Editing a minibinder against a bacterial helix-turn-helix transcriptional regulator

Target regulator: MGPTPSATGRRLYPKQQGCPIARTLDVLGDRWTVLIIRDMLIFGRTRFSEFLASLEGLSPNLLSQRLKQLEEEGIVERRLYSEHPPRMEYRLTPTGEALRPTLEALANWGITFRPR

Starting binder, 68 residues: SKSGLTEAEAFENFMRAVKKFRKWLKLYEREKRKGGLTPELAAIYESSAEELDDAFDDYIDAVARAQQ

Computed backbone of the complex, before any changes:
């Protein structure tokens, strides 16, 4: 029997931890995080400059903070993708990729109830 | 990459690179919408993006070193 994983990550809703929607919102429940994940999943964006260009109004400090939080939550990871010069990219982990149906559901609701 | 930078120095470089990048991004997007994007502007924009990504990587590395 392997070790029991300890609880990690931020808890925005400490009195709601019996609700799986609230647990999801501990990760996704801010203005920008879903759009950052959308950029990775849908548009294949991997670098800080790409997210900053895509997400008008997002401050560089907030973007840095969100990427760090997503990495700490195991949703993204930072990997070396070039040796000359050395360059880093963000990639979704399998846990992060599992959010694809969630983003599809959000898009579907938006198409139906928030038309242009 | 400037691996000997303090966190404060790396942060200053990072924010300077953001300011430069946003300047060229604004012009790049405007000219792209008008159909007037030249190869010269595209190259300047891409160079500013590379500088920003390098400065960001330096900043993240400096933060990691400071936490050890």
């Amino acid at each position: 029997m392997g070790p029991t994983p300890s609880a990690t990550g931020r808890r925005l809703y400490p009195k709601q931890q019996g609700c799986p929607i609230a647990r999801t919102l501990d990760v996704l429940g801010d203005r920008w995080t879903v759009l950052i994940i959308r950029d990775m999943l849908i548009f294949g964006r991997t670098r800080f400059s790409e997210f900053l260009a895509s997400l008008e109004g997002l401050s560089p400090n907030l973007l840095s903070q969100r990427l760090k939080q997503l990495e700490e939550e195991g949703i993204v990871e930072r990997r070396l993708y070039s040796e000359h010069p050395p360059r880093m990219e963000y990639r979704l982990t399998p846990t992060g990729e599992a959010l694809r149906p969630t983003l599809e559901a959000l898009a579907n609701w938006g198409i139906t109830f928030r038309p242009r | 990459s400037k691996s000997g930078l303090t966190e404060a120095e790396a942060f200053e470089n990072f924010m300077r690179a953001v300011k430069k990048f946003r300047k060229w991004l604004k012009l790049y997007e405007r000219e792209k919408r008008k159909g007037g994007l030249t190869p010269e502007l595209a190259a300047i924009y891409e160079s500013s993006a590379e500088e920003l990504d390098d400065a960001f990587d330096d900043y993240i590395d400096a933060v990691a070193r400071a936490q050890q």

Two binder helices cover the site. The first lies against target F48, S49, L52, A53, P60 and N61. The second also meets target F48 and S49, and reaches a more polar surface that includes target R47, S64, R78 and R87. The structures and binding effects described here, however plausible, are computed predictions and not measurements.

Variant 1 changes R to V at position 22, where the arginine hydrogen-bonds to the backbone of target L58. How does this affect recognition of the target?

Result: Predicted recognition looks essentially the same, and the starting design remains the current lead. Valine makes no lasting contact, so the bond seems dispensable.

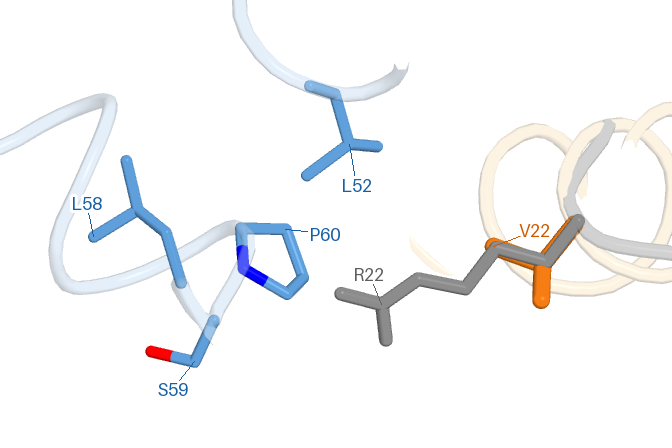
R to V at position 22 near target L52, L58, S59 and P60, with the old side chain gray, the new one orange and target residues blue. Each close-up shows one of several predicted models, with close polar atoms joined by dashes; the discussion ignores those that don't recur across predictions.

Variant 2 combines R to S at position 22 with I to D at position 60, where the isoleucine rests against target R78. Which way does affinity move?

Result: Downward, by prediction. Binder S22 makes no stable contact, and binder M15 leaves target P60. Binder D60 forms a salt bridge with target R78 but sits near target E71. Repulsion may contribute, though neither edit is tested alone.

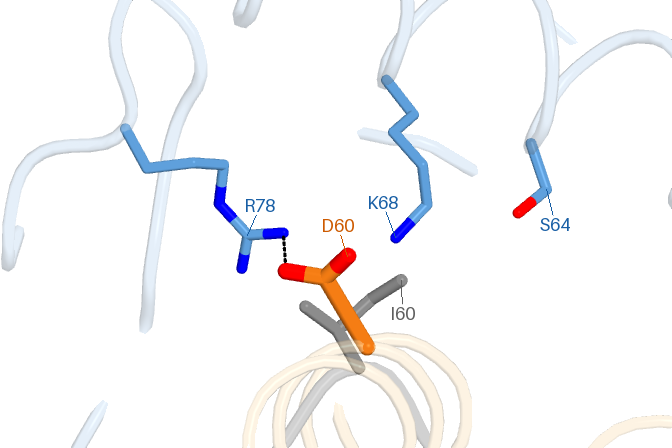
I to D at position 60, with target S64, K68 and R78.

Variant 3 changes F to H at position 56, whose ring lies against target F48, S64 and Y90. Is affinity enhanced over the current lead?

Result: Yes, predicted affinity is enhanced, and the edit is kept. Histidine still touches target F48 and Y90 and adds a hydrogen bond to target S64. A polar ring probably suits this partly aromatic, partly polar patch.

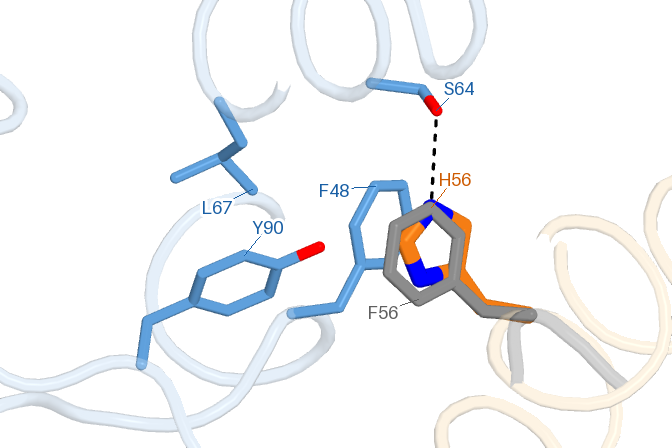
F to H at position 56, with target F48, S64, L67 and Y90.

Variant 4 changes F to Y at position 21, which covers target S49, L52 and A53, and D to N at position 61, which grazes target R78. How would binding shift?

Result: It is predicted to weaken. Tyrosine bonds to the backbone of target S49 but loses target L52, while binder N61 stays marginal. Poorer hydrophobic packing is a possible cause, but the edits cannot be separated.

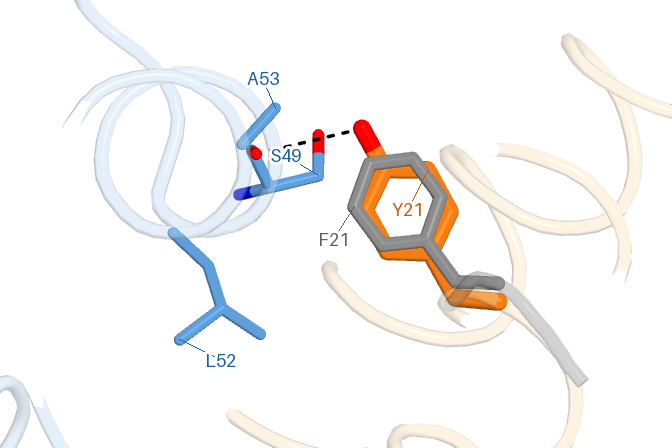
F to Y at position 21, with target S49, L52 and A53.

Variant 5 changes E to A at position 7, a first-helix residue with no lasting target contact. Has binding improved over the current lead?

Result: Yes, modelled binding has improved, and the edit carries forward. Alanine makes no contact either, and the second helix loses more contacts than it gains, so the interface does not explain the improvement.

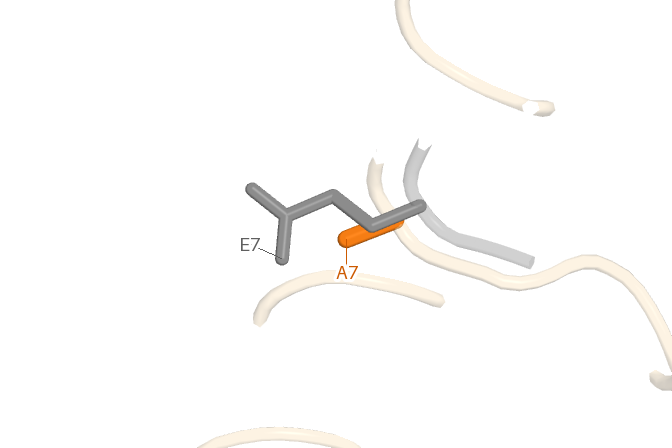
E to A at position 7, with no target residue close enough to draw.

Variant 6 changes L to F at position 52, where the leucine nestles against target F48 and S49. What happens to recognition?

Result: Predicted recognition suffers badly. The ring also reaches target L52, but binder D53 loses its salt bridge to target R47, and binder M15 and F21 lose target P60 and A53, respectively. The extra bulk probably shifts the surrounding interface.

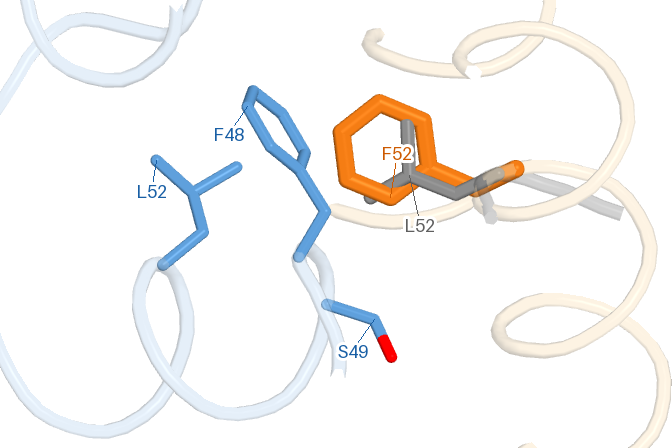
L to F at position 52, with target F48, S49 and L52.

Variant 7 changes E to P at position 50, where the glutamate lies along target R87 and forms a salt bridge with it. In which direction does affinity go?

Result: Computed affinity goes down. Proline only brushes target R87, and it may also distort the second helix because it cannot donate a backbone hydrogen bond.

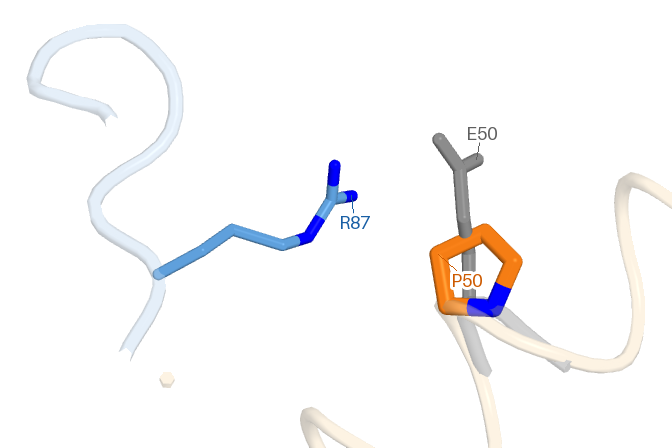
E to P at position 50, with target R87.

Variant 8 changes R to H at position 33, a first-helix residue that does not engage the target. Does it show enhanced affinity?

Result: No, predicted affinity is comparable. Histidine also stays clear of the target, and the edit is not kept.

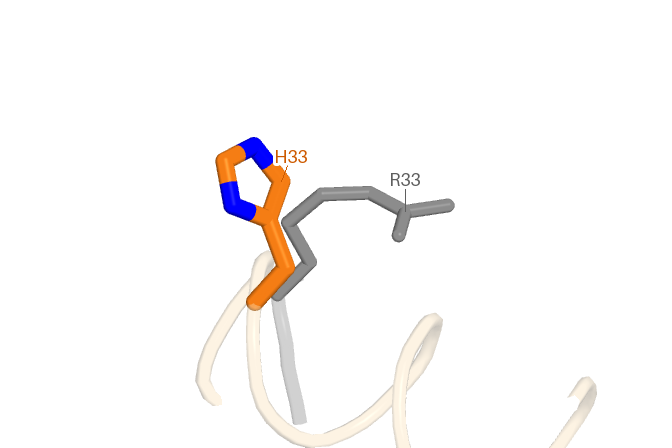
R to H at position 33, with no target residue close enough to draw.

Variant 9 changes E to R at position 29, which lightly touches target A53. How would binding respond?

Result: It is not expected to shift, and the current lead stands. Arginine gains a salt bridge to target E56 and a hydrogen bond to the backbone of target A53. Competition from water may make these bonds worth little at the interface edge.

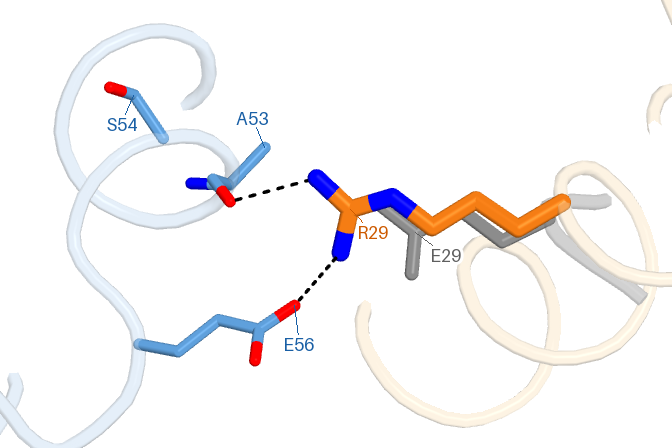
E to R at position 29, with target A53, S54 and E56.

Variant 10 changes E to Q at position 50 and D to Q at position 57. The acids form salt bridges with target R87 and R78, respectively, and the aspartate also touches target M88. Is binding better than in the current lead?

Result: Yes, predicted binding has improved, and both edits are kept. Binder Q50 stays against target R87 and hydrogen-bonds to target Y81, while binder Q57 hydrogen-bonds to target R78 and still meets target M88. Neutral amides appear to suit this surface, though this variant cannot assign credit to either one.

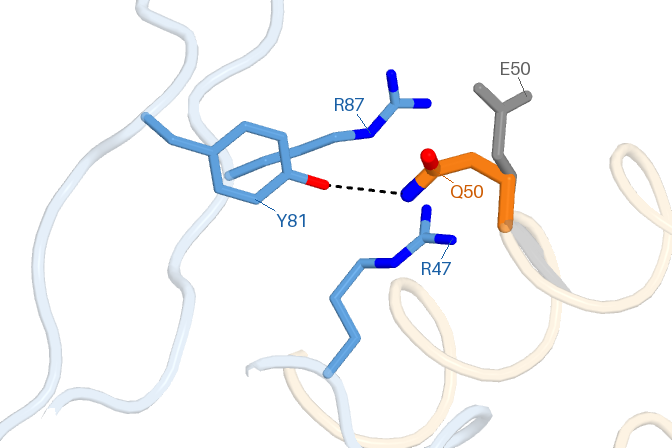
E to Q at position 50, with target R47, Y81 and R87.

Variant 11 changes F to D at position 21, the ring over target S49, L52 and A53. What is the effect on recognition?

Result: Modelled recognition suffers. Aspartate holds none of those contacts, and binder R22 loses its bond to target L58. A short, charged side chain is probably a poor match for this largely nonpolar patch.

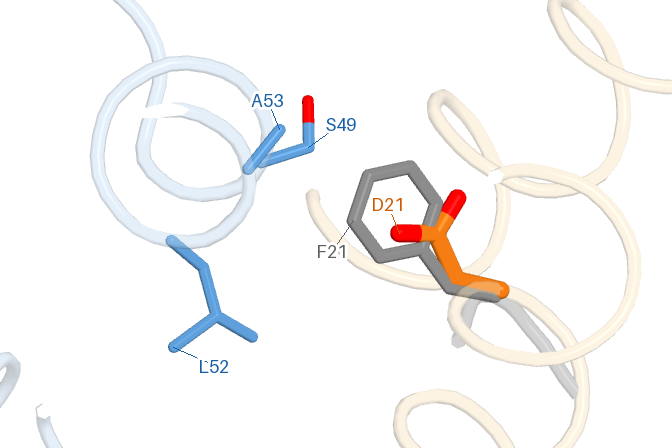
F to D at position 21, with target S49, L52 and A53.

Variant 12 changes Y to A at position 59, a second-helix residue without a persistent target contact. Where does affinity move?

Result: Nowhere; predicted affinity stays put, as does the current lead. Alanine adds no contact, and binder F11 loses target N61, apparently at little cost.

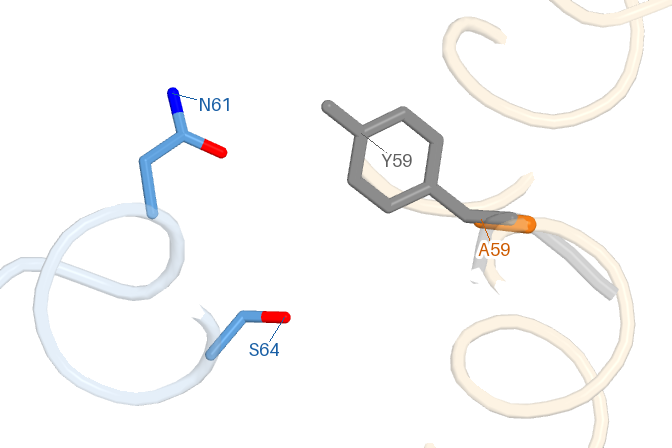
Y to A at position 59, with target N61 and S64.

Variant 13 changes Q to L at position 50 and Q to E at position 57, replacing the hydrogen-bond partners of target Y81 and R78. Is affinity enhanced?

Result: No, computed affinity is comparable, so both glutamines stay. Leucine rests on target R87 without bonding to target Y81, and glutamate forms a salt bridge with target R78 while touching target M88. These positions seem to accept more than one chemistry.

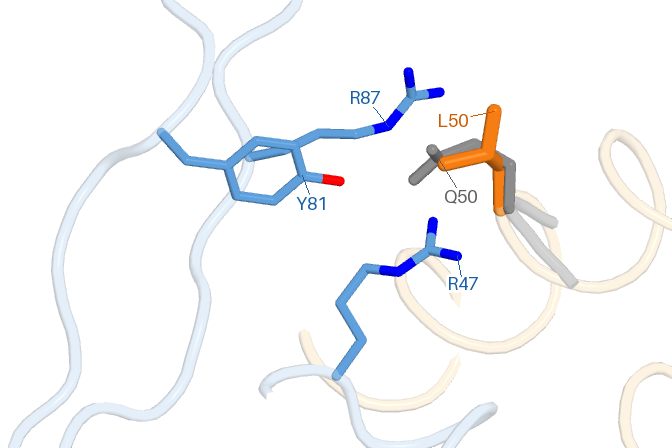
Q to L at position 50, with target R47, Y81 and R87.

Variant 14 changes E to M at position 46, which just reaches target R47. How would binding change?

Result: No shift is predicted, and the edit is dropped. Methionine makes no stable contact. Binder D53 loses its salt bridge to target R47 while binder Q57 gains a bond to the backbone of target M88, and these changes may offset each other.

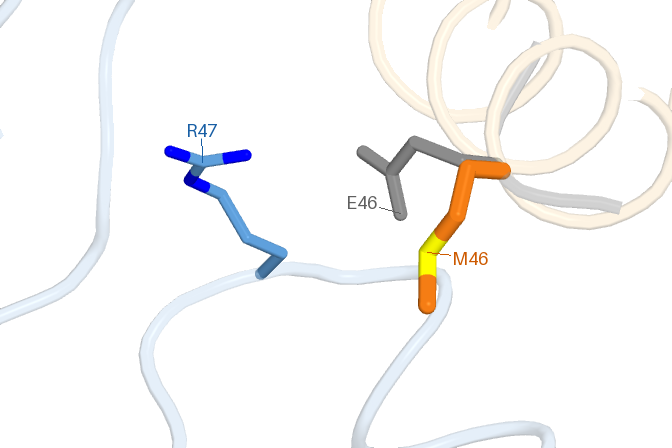
E to M at position 46, with target R47.

Variant 15 changes A to I at position 49, where the alanine grazes target S49. Does binding improve on the current lead?

Result: No, predicted binding declines sharply. Isoleucine only skims target R47 and S49, and binder D53 no longer lies against target R47. The branched side chain may crowd this spot, although the contacts hardly explain so large a drop.

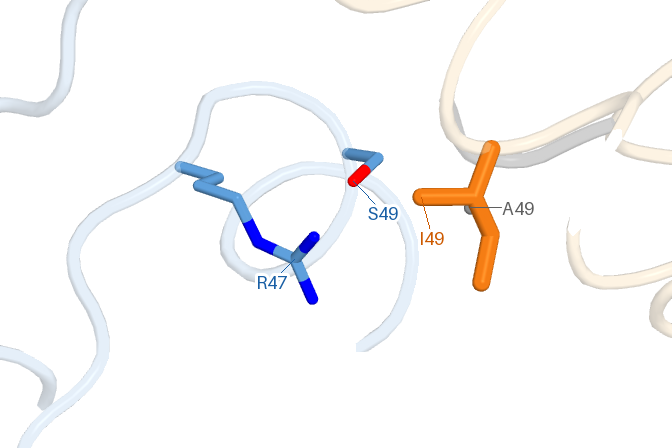
A to I at position 49, with target R47 and S49.

Variant 16 changes H to L at position 56, where the histidine touches target F48 and hydrogen-bonds to target S64. How does recognition fare?

Result: Computed recognition suffers greatly. Leucine keeps only target F48, and binder Q50 loses its bond to target Y81. Since histidine also outperforms phenylalanine, its ability to bond with target S64 probably matters.

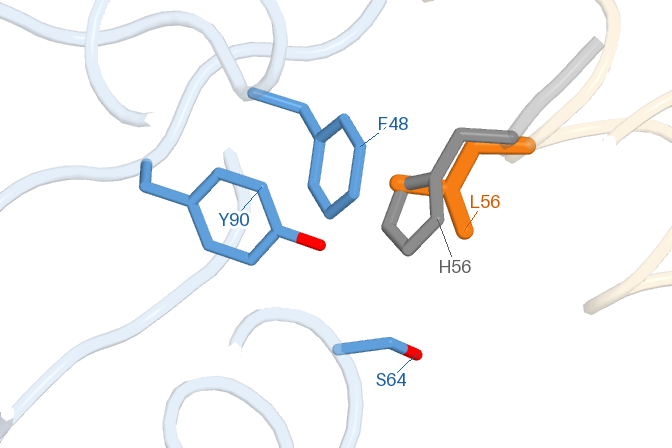
H to L at position 56, with target F48, S64 and Y90.

Variant 17 changes Y to F at position 45, which has a glancing contact with target A53. Which way does affinity go?

Result: Predicted affinity holds level, and the current lead is unchanged. Phenylalanine has no lasting contact, suggesting that the tyrosine hydroxyl contributes little.

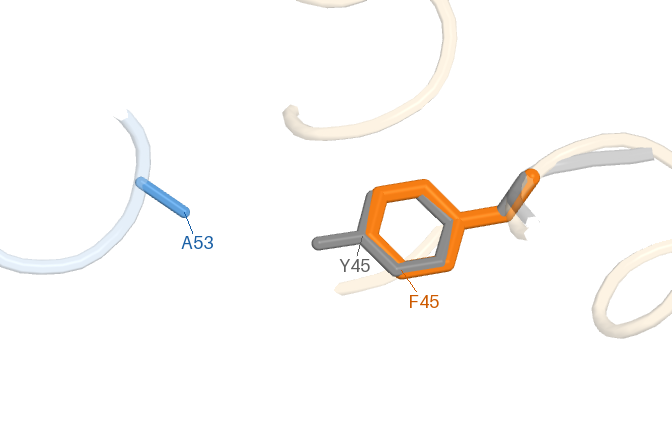
Y to F at position 45, with target A53.

Variant 18 changes E to D at position 46, at the fringe of target R47, and D to R at position 53. Binder D53 forms a salt bridge with target R47 and hydrogen-bonds to the side chain and backbone of target S49. Is affinity enhanced over the current lead?

Result: No, predicted affinity is greatly diminished. Neither new residue engages the target, and contacts with target Y81, S64 and M88 are lost elsewhere. Replacing a well-bonded acid with a positive charge beside target R47 is the likelier cause, though that edit is not isolated.

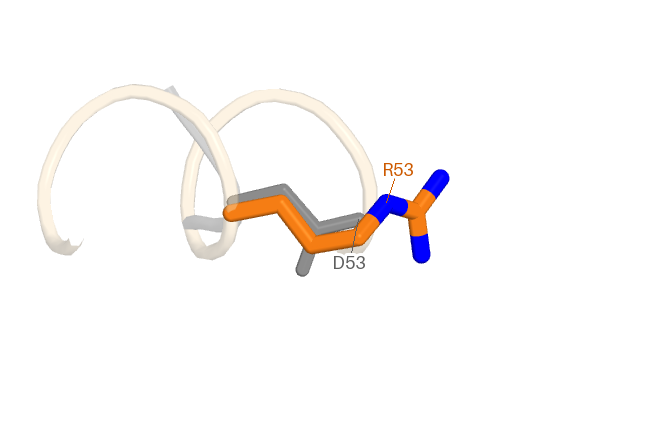
D to R at position 53, with the old binder laid onto the new pose and no target residue close enough to draw.

The best design overall is variant 10, predicted to bind far better than the start, with a confidently modelled interface. It carries E to A at position 7, E to Q at position 50, F to H at position 56 and D to Q at position 57.

Final binder: SKSGLTAAEAFENFMRAVKKFRKWLKLYEREKRKGGLTPELAAIYESSAQELDDAHQDYIDAVARAQQ

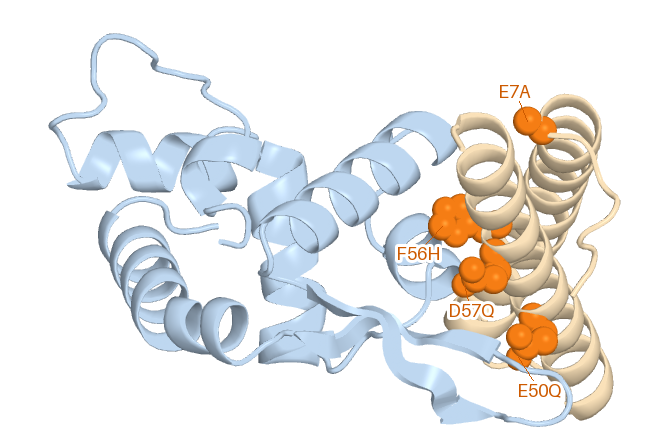
The final complex, with the target pale blue, the binder pale orange and side chains that differ from the start as orange spheres.

The predictions favor a hydrophobic first-helix face, with binder F14, M15 and V18 around target P60 and binder F21 over target L52 and A53. On the second helix, they favor histidine at 56 to touch target F48 and bond with target S64, aspartate at 53 for target R47 and S49, leucine at 52 and a small residue at 49. Glutamines at 50 and 57 suit target Y81, R87 and R78, although a leucine and glutamate pair does about as well. Alanine at 7 is favored for reasons the contacts leave open.

The predictions argue against added bulk at binder positions 49 and 52, proline at 50, an acid at 21, a purely nonpolar side chain at 56 and, probably, a positive charge at 53. The single edits at positions 22, 29, 33, 45, 46 and 59 make little predicted difference, even when they add or remove a bond.